Q: How can a binder grip a surface where small nonpolar side chains, many of them prolines and alanines, lie among long, charged lysines and arginines? That is the problem at this site on an ABM domain-containing protein from Mycobacteriaceae.

The target sequence is: MTVTVILELRFKPDEVAAGRELMGRALQDTRAFDGNVRTDVLVDEDDEAHWLVYEIWETVEHDQAYRAFRAGEGKLTQLPPLLAAPPVKTRYVTSDI

The starting minibinder is: SELEYAINKALDILIDYLEESGEARDLLEALENFKDEDELYEKFLSLIKRALARAGMPRPTERDASVYFFYFVYGPDEHVDALRRVAARQ

Computed backbone of the complex, before any changes:
């Protein structure tokens, strides 16, 4: 079953432009990664530095493989220094409601 | 920044602990081979708690530990590179 991952990012106020450039490139790889159904960036209308990265993966295993990629070969070493707080990642399943 | 300084200090203490305890290879293997990030986090949490305690530092809050973990796994490579060097000597 598909899973939804929401990754909350909070950038330092003076690093938002750098964040946009970095994430624009990084998410091309994300969208091309095996099992990525879709990935959207939602920007808080009251705070340009506050984003939700909305991701749908075909399975939990696809999400896990992607995270392992980002911990190894696909590591975004320049992203953490741009953040004001560590990301919050939450995985959801779709309800039949 | 003060946050980055605190993170680097905690991770320096972790590396020193792993060198003395002989546990560097175990953590490195977990980092390079994990399938489940939660399992990696639990191993990291156990080690950072012991490292900070040995250094006389306060027990980290759950939030502090999460910050150290995120920076270690996903941040700049300097501490992972240090881990590799220590593990190679064990």
């Amino acid at each position: 079953m598909t899973v939804t991952v929401i990754l909350e990012l909070r950038f330092k106020p003076d690093e938002v432009a750098a964040g946009r450039e970095l994430m624009g490139r990084a998410l091309q790889d994300t969208r091309a990664f095996d099992g990525n159904v879709r990935t959207d960036v939602l920007v808080d209308e009251d705070d340009e530095a506050h984003w939700l990265v909305y991701e749908i993966w075909e399975t939990v295993e696809h999400d896990q493989a992607y995270r392992a990629f980002r911990a190894g070969e696909g590591k975004l070493t320049q992203l953490p220094p741009l953040l004001a707080a560590p990301p919050v990642k939450t995985r959801y399943v779709t309800s039949d409601i | 920044s003060e946050l980055e300084y605190a993170i680097n200090k905690a991770l320096d203490i972790l590396i020193d602990y792993l060198e003395e305890s002989g546990e560097a290879r175990d953590l490195l293997e977990a980092l390079e081979n994990f399938k489940d990030e939660d399992e990696l986090y639990e191993k990291f949490l156990s080690l950072i708690k012991r490292a900070l305690a040995r250094a006389g530092m306060p027990r980290p809050t759950e939030r502090d530990a999460s910050v150290y973990f995120f920076y270690f796994v996903y941040g700049p490579d300097e501490h992972v590179d240090a881990l590799r060097r220590v593990a190679a000597r064990q």

A: Each trial alters the best design so far, called the template, and is compared with it. All the structures and binding outcomes here come from computation, not from experiment.

Q: The first trial pairs Lys35Arg with Phe70Arg. The binder's loop residue Lys35 grazes target Gln64, while Phe70, on helix 4, rests against target Pro80, Leu83 and Pro87. Does this variant enhance predicted binding?

A: No, it reduces it. No reliable pose emerges, so the new contacts are unknown. A charge probably suits that nonpolar patch poorly, though the two changes cannot be separated.

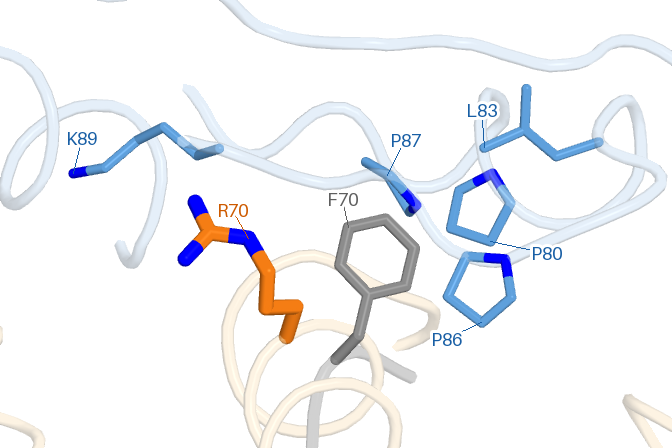
Phe70Arg near target Pro80, Leu83 and Pro87, with the old side chain gray, the new one orange and target residues blue. In every panel, a dashed line is a polar contact in that particular model; the text follows the consensus of the predictions, so the two can differ.

Q: Glu4, on binder helix 1, lightly touches target Lys12 and Pro81, and the backbone of Val73, on helix 4, hydrogen-bonds to target Lys75. Weaker or stronger: the binder with Glu4Trp and Val73Glu?

A: Weaker, in the prediction, and the binder cannot be placed with confidence. The bulky ring, the new acid or both could be responsible.

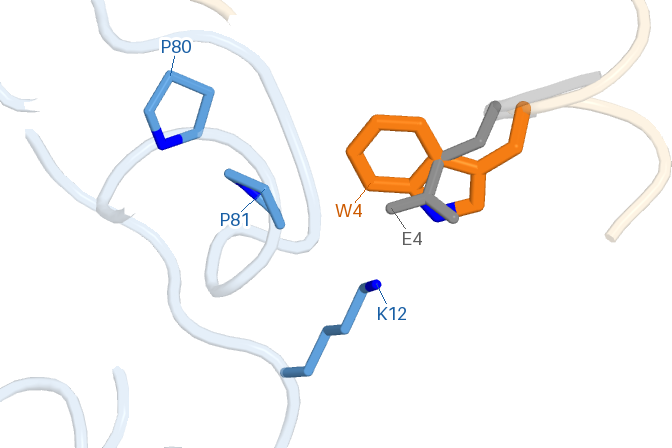
Glu4Trp, laid onto the earlier design's pose, near target Lys12, Pro80 and Pro81.

Q: Is binding enhanced by Glu4Phe with Val73Asp, replacing those same two residues?

A: No, it is predicted to be diminished, again with an uncertain pose. Both trials combine an aromatic at 4 with an acid at 73, so neither isolates the cause.

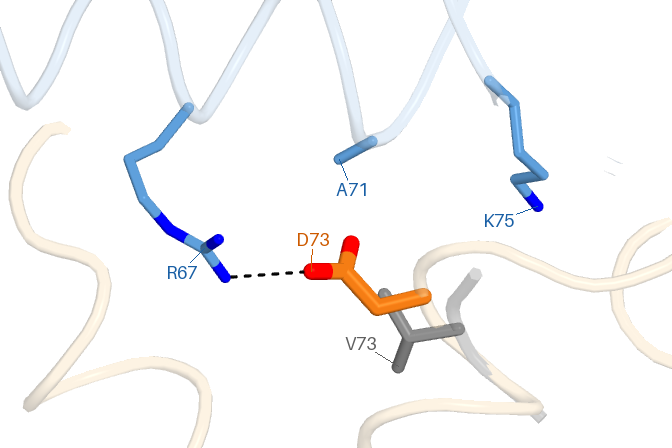
Val73Asp with target Arg67, Ala71 and Lys75.

Q: Val67, on binder helix 4, sits against target Pro86. Does Val67Gly enhance binding?

A: Yes, it greatly enhances predicted binding. Glycine hardly reaches Pro86, but binder Leu3 now settles against target Ala84, Ala85 and Pro86. Removing the branched side chain may let helix 1 approach this loop. Val67Gly enters the template.

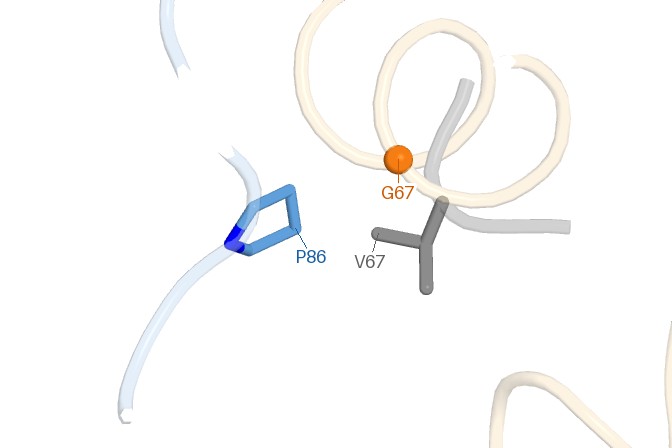
Val67Gly beside target Pro86.

Q: In this template, binder Glu4 forms a salt bridge with target Lys12. Weaker or stronger: the binder with Glu4Leu?

A: Weaker, as modelled. Leucine meets target Pro81, but the salt bridge goes, and binder Pro76 leaves target Pro80. The new nonpolar contact apparently cannot repay those losses.

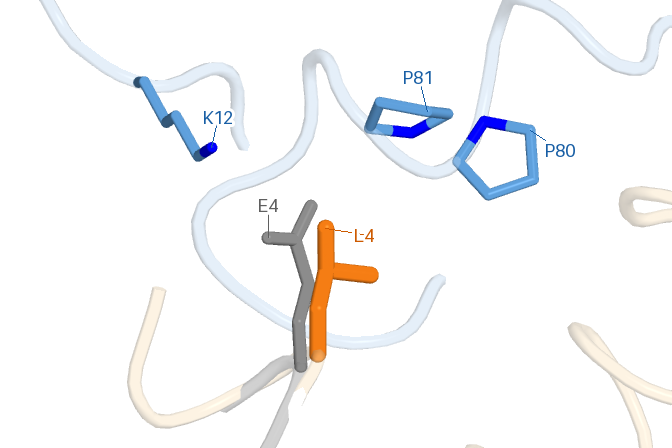
Glu4Leu with target Lys12, Pro80 and Pro81.

Q: Ser1, at the binder's tip, just brushes target Lys12, the partner of Glu4. Is binding enhanced by Ser1Asn with Glu4Arg?

A: No, predicted binding is diminished. Asn1 still only brushes Lys12, and Arg4 trades the salt bridge for a faint touch on target Pro81. Binder Leu3 and Pro76 lose target Ala84 and Pro80, respectively. Reversing the charge near a lysine is the likelier cause, though it is not tested alone.

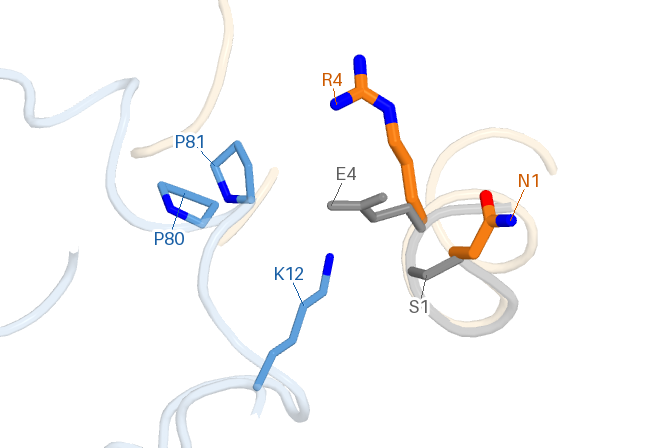
Ser1Asn and Glu4Arg with target Lys12, Pro80 and Pro81.

Q: Does Ser1Asp, which puts an acid at that same tip near target Lys12, enhance binding?

A: No, computed binding is about the same, and the template keeps serine. Asp1 does form a salt bridge with Lys12, but a charge pair at a presumably mobile chain end may be worth little.

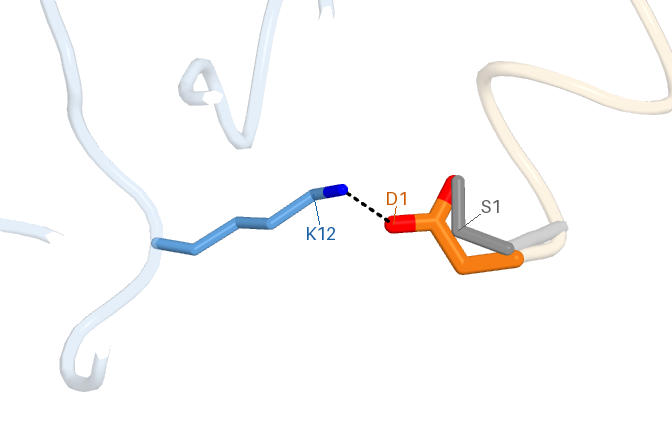
Ser1Asp beside target Lys12.

Q: The binder's loop residue Asp36 skims target Gln64, and Val73 has its backbone bond to target Lys75. Weaker or stronger: the binder with Asp36Ser and Val73Tyr?

A: Weaker, by prediction. Ser36 has no lasting contact, and Tyr73 lies against target Ala71 without the backbone bond. Binder Arg63 gains a salt bridge to target Glu8, but binder Leu3, Glu4 and Phe34 lose their links to target Ala84, Lys12 and Ala71, respectively. Such scattered losses suggest that the whole binder shifts, perhaps to accommodate the ring.

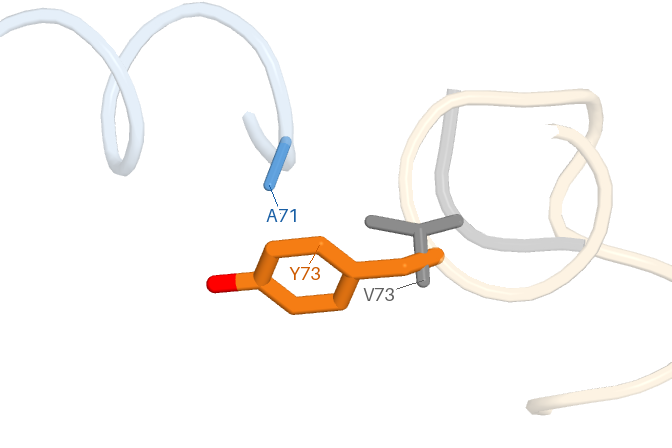
Val73Tyr beside target Ala71.

Q: On binder helix 4, Arg63 sits near the like charge of target Arg10, and Phe70 covers target Pro80, Leu83 and Pro87. Is binding enhanced by Arg63Lys with Phe70Ile?

A: No, it is predicted to fall sharply. Lys63 makes no consistent contact, and Ile70 retains only Pro87. Isoleucine is probably too short to span the patch, although the lysine may share the blame.

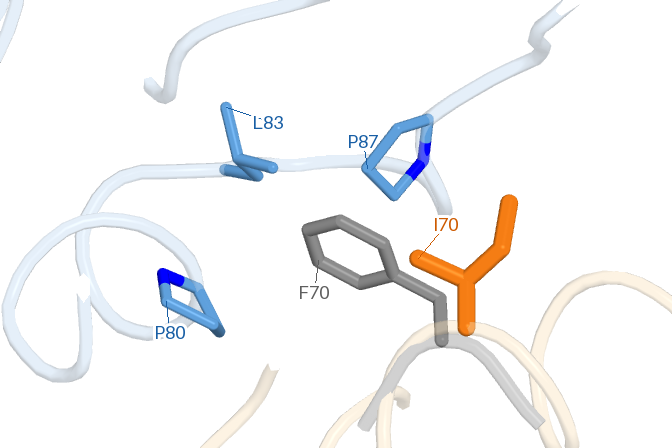
Phe70Ile with target Pro80, Leu83 and Pro87.

Q: Ser66, a turn away from binder Phe70 and its nonpolar patch, has no stable target contact. Does Ser66Phe with Phe70Tyr enhance binding?

A: Yes, predicted binding is much stronger, and both changes join Val67Gly in the template. Phe66 lies against target Pro87 and Lys89, while Tyr70 holds target Pro80 and Pro87 but not Leu83. Binder Phe34 gains target Arg67, and binder Arg63 now rests on target Pro86 and hydrogen-bonds to its backbone. Target Pro80 loses a backbone hydrogen bond from binder Tyr71 and its contact with binder Pro76. Two rings around Pro87 plausibly bury more surface, but the credit belongs to the pair.

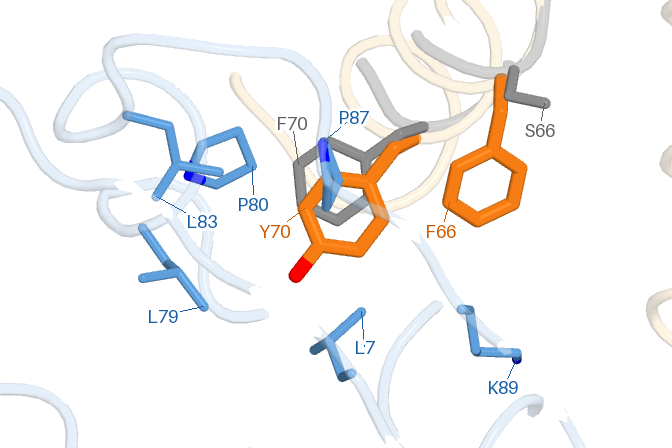
Ser66Phe and Phe70Tyr with target Pro80, Leu83, Pro87 and Lys89.

Q: The binder's loop residue Phe34 now leans on target Arg67, Ala68 and Ala71, and Glu4 still pairs with target Lys12. Weaker or stronger: the binder with Glu4Ile and Phe34Leu?

A: Far weaker, as computed. Ile4 only grazes target Pro80 and Pro81, and Leu34 scarcely reaches the ring's former partners. Giving up a salt bridge and a broad contact with the target helix probably loosens two anchors at once.

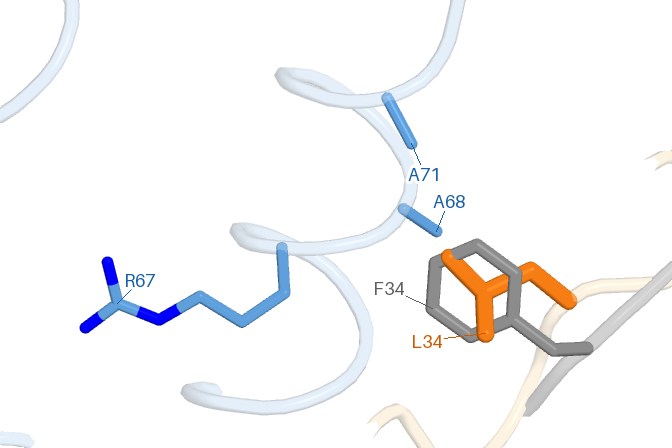
Phe34Leu with target Arg67, Ala68 and Ala71.

Q: Is binding enhanced by Phe66Glu, which replaces the ring lying on target Pro87 and Lys89?

A: No, modelled binding is diminished. Glu66 finds no steady partner, even with Lys89 nearby. Binder Tyr71 regains its bond to the backbone of target Pro80, but binder Leu3, Phe34 and Arg63 lose target Ala84, Arg67 and Val88, respectively. This spot seems to reward nonpolar packing more than an opposite charge.

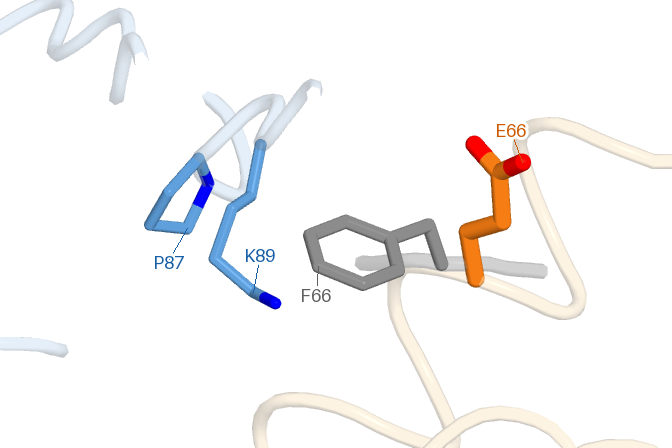
Phe66Glu with target Pro87 and Lys89.

Q: Asp77, on binder helix 5, forms a salt bridge with target Lys75. Does Asp77Glu enhance binding?

A: No, predicted binding is essentially unaltered, so aspartate stays. Glu77 keeps the bridge and also lies along the lysine. The charge pair appears to tolerate either length.

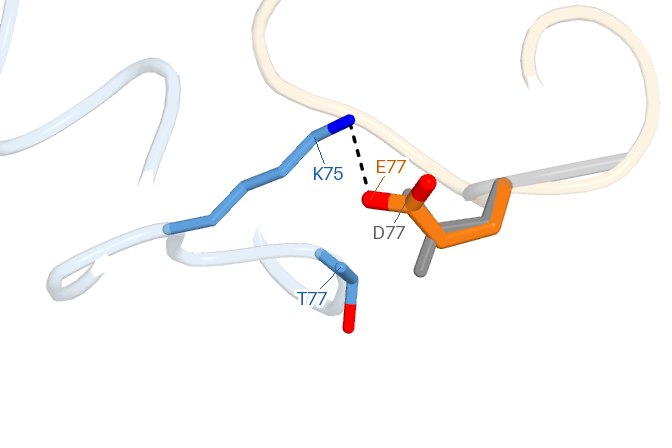
Asp77Glu with target Lys75 and Thr77.

Q: Binder Arg63 contacts target Pro86 and Val88 and bonds to the Pro86 backbone, while sitting close to target Arg10. Weaker or stronger: the binder with Arg63Ile?

A: Neither, by prediction, and the template keeps arginine. Ile63 retains only the packing against Pro86. Relief from charge repulsion may offset the lost contacts.

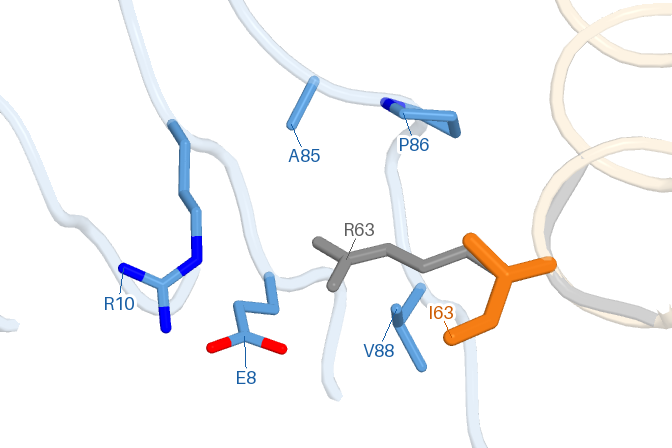
Arg63Ile with target Arg10, Pro86 and Val88.

Q: Is binding enhanced by Arg63Asp with Phe66Tyr, replacing that same arginine and the ring on target Pro87 and Lys89?

A: No, it is predicted to be greatly diminished. Asp63 hardly touches target Pro86, and Tyr66 keeps Pro87 but loses Lys89. A short acid may pack poorly here, or the added hydroxyl may fit badly; this trial cannot distinguish them.

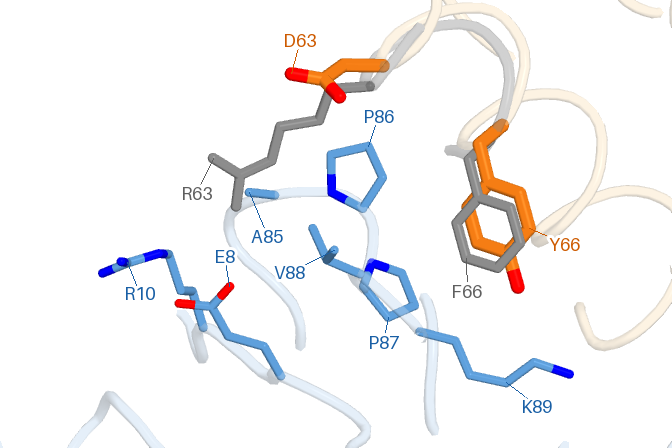
Arg63Asp and Phe66Tyr with target Arg10, Pro86, Pro87 and Lys89.

Q: Does Phe34Tyr, which adds a hydroxyl to the ring on target Arg67, Ala68 and Ala71, enhance binding?

A: No, it sharply reduces predicted binding. Tyr34 keeps only a slight touch on Ala71. Binder Glu4 gains target Pro81, but binder Tyr70, Tyr71 and Val73 lose their packing against target Pro80, Pro81 and Ala71, respectively. The hydroxyl probably lacks room or a polar partner, unsettling the wider interface.

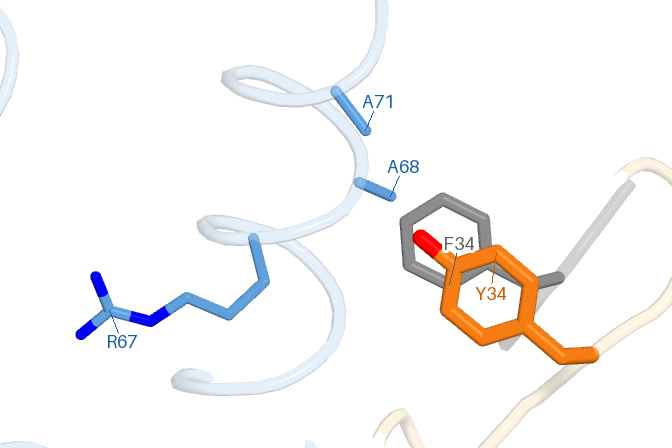
Phe34Tyr with target Arg67, Ala68 and Ala71.

Q: Where does that leave the template?

A: The best design overall carries Ser66Phe, Val67Gly and Phe70Tyr. It is predicted to bind far better than the start, with a confidently modelled interface.

Its sequence is: SELEYAINKALDILIDYLEESGEARDLLEALENFKDEDELYEKFLSLIKRALARAGMPRPTERDAFGYFYYFVYGPDEHVDALRRVAARQ

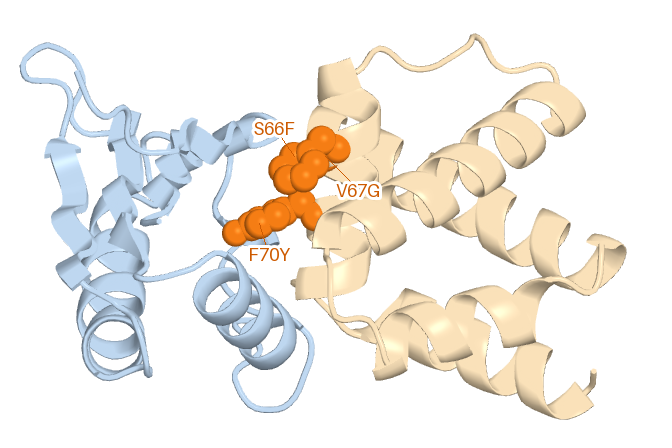
The whole final complex, with the target pale blue, the binder pale orange and the side chains that differ from the start as orange spheres.

Q: What does this target want from a binder?

A: The predictions favor aromatic rings over the target's prolines: binder Phe66 on Pro87 and neighboring Lys89, Tyr70 between Pro80 and Pro87, and Tyr71 on Pro80 and Pro81. Among those rings, they prefer glycine to valine at binder position 67, apparently so that Leu3 can reach the target loop from Ala84 to Pro86. On the target helix around Ala71, they favor phenylalanine at binder position 34, accompanied by Val73 and Tyr74.

Around this core, binder acids Glu4, Glu37, Asp38 and Asp77 pair with target Lys12, Lys89, Arg91 and Lys75, respectively, and the backbones of binder Val73 and Gly75 also hold Lys75. Several of these residues, including Glu37, Asp38, Tyr71 and Tyr74, are never varied, so their importance is inferred from contacts alone. Binder position 63 accepts arginine or isoleucine, position 77 accepts either acid, and an extra acid at position 1 brings no clear gain.

Single changes argue against tyrosine at binder position 34, glutamate at 66 and leucine in place of the acid at 4. With less certainty, because the changes come in pairs, the predictions also disfavor losing the ring at 70, putting aspartate at 63, and replacing Val73 with an acid or a bulky ring.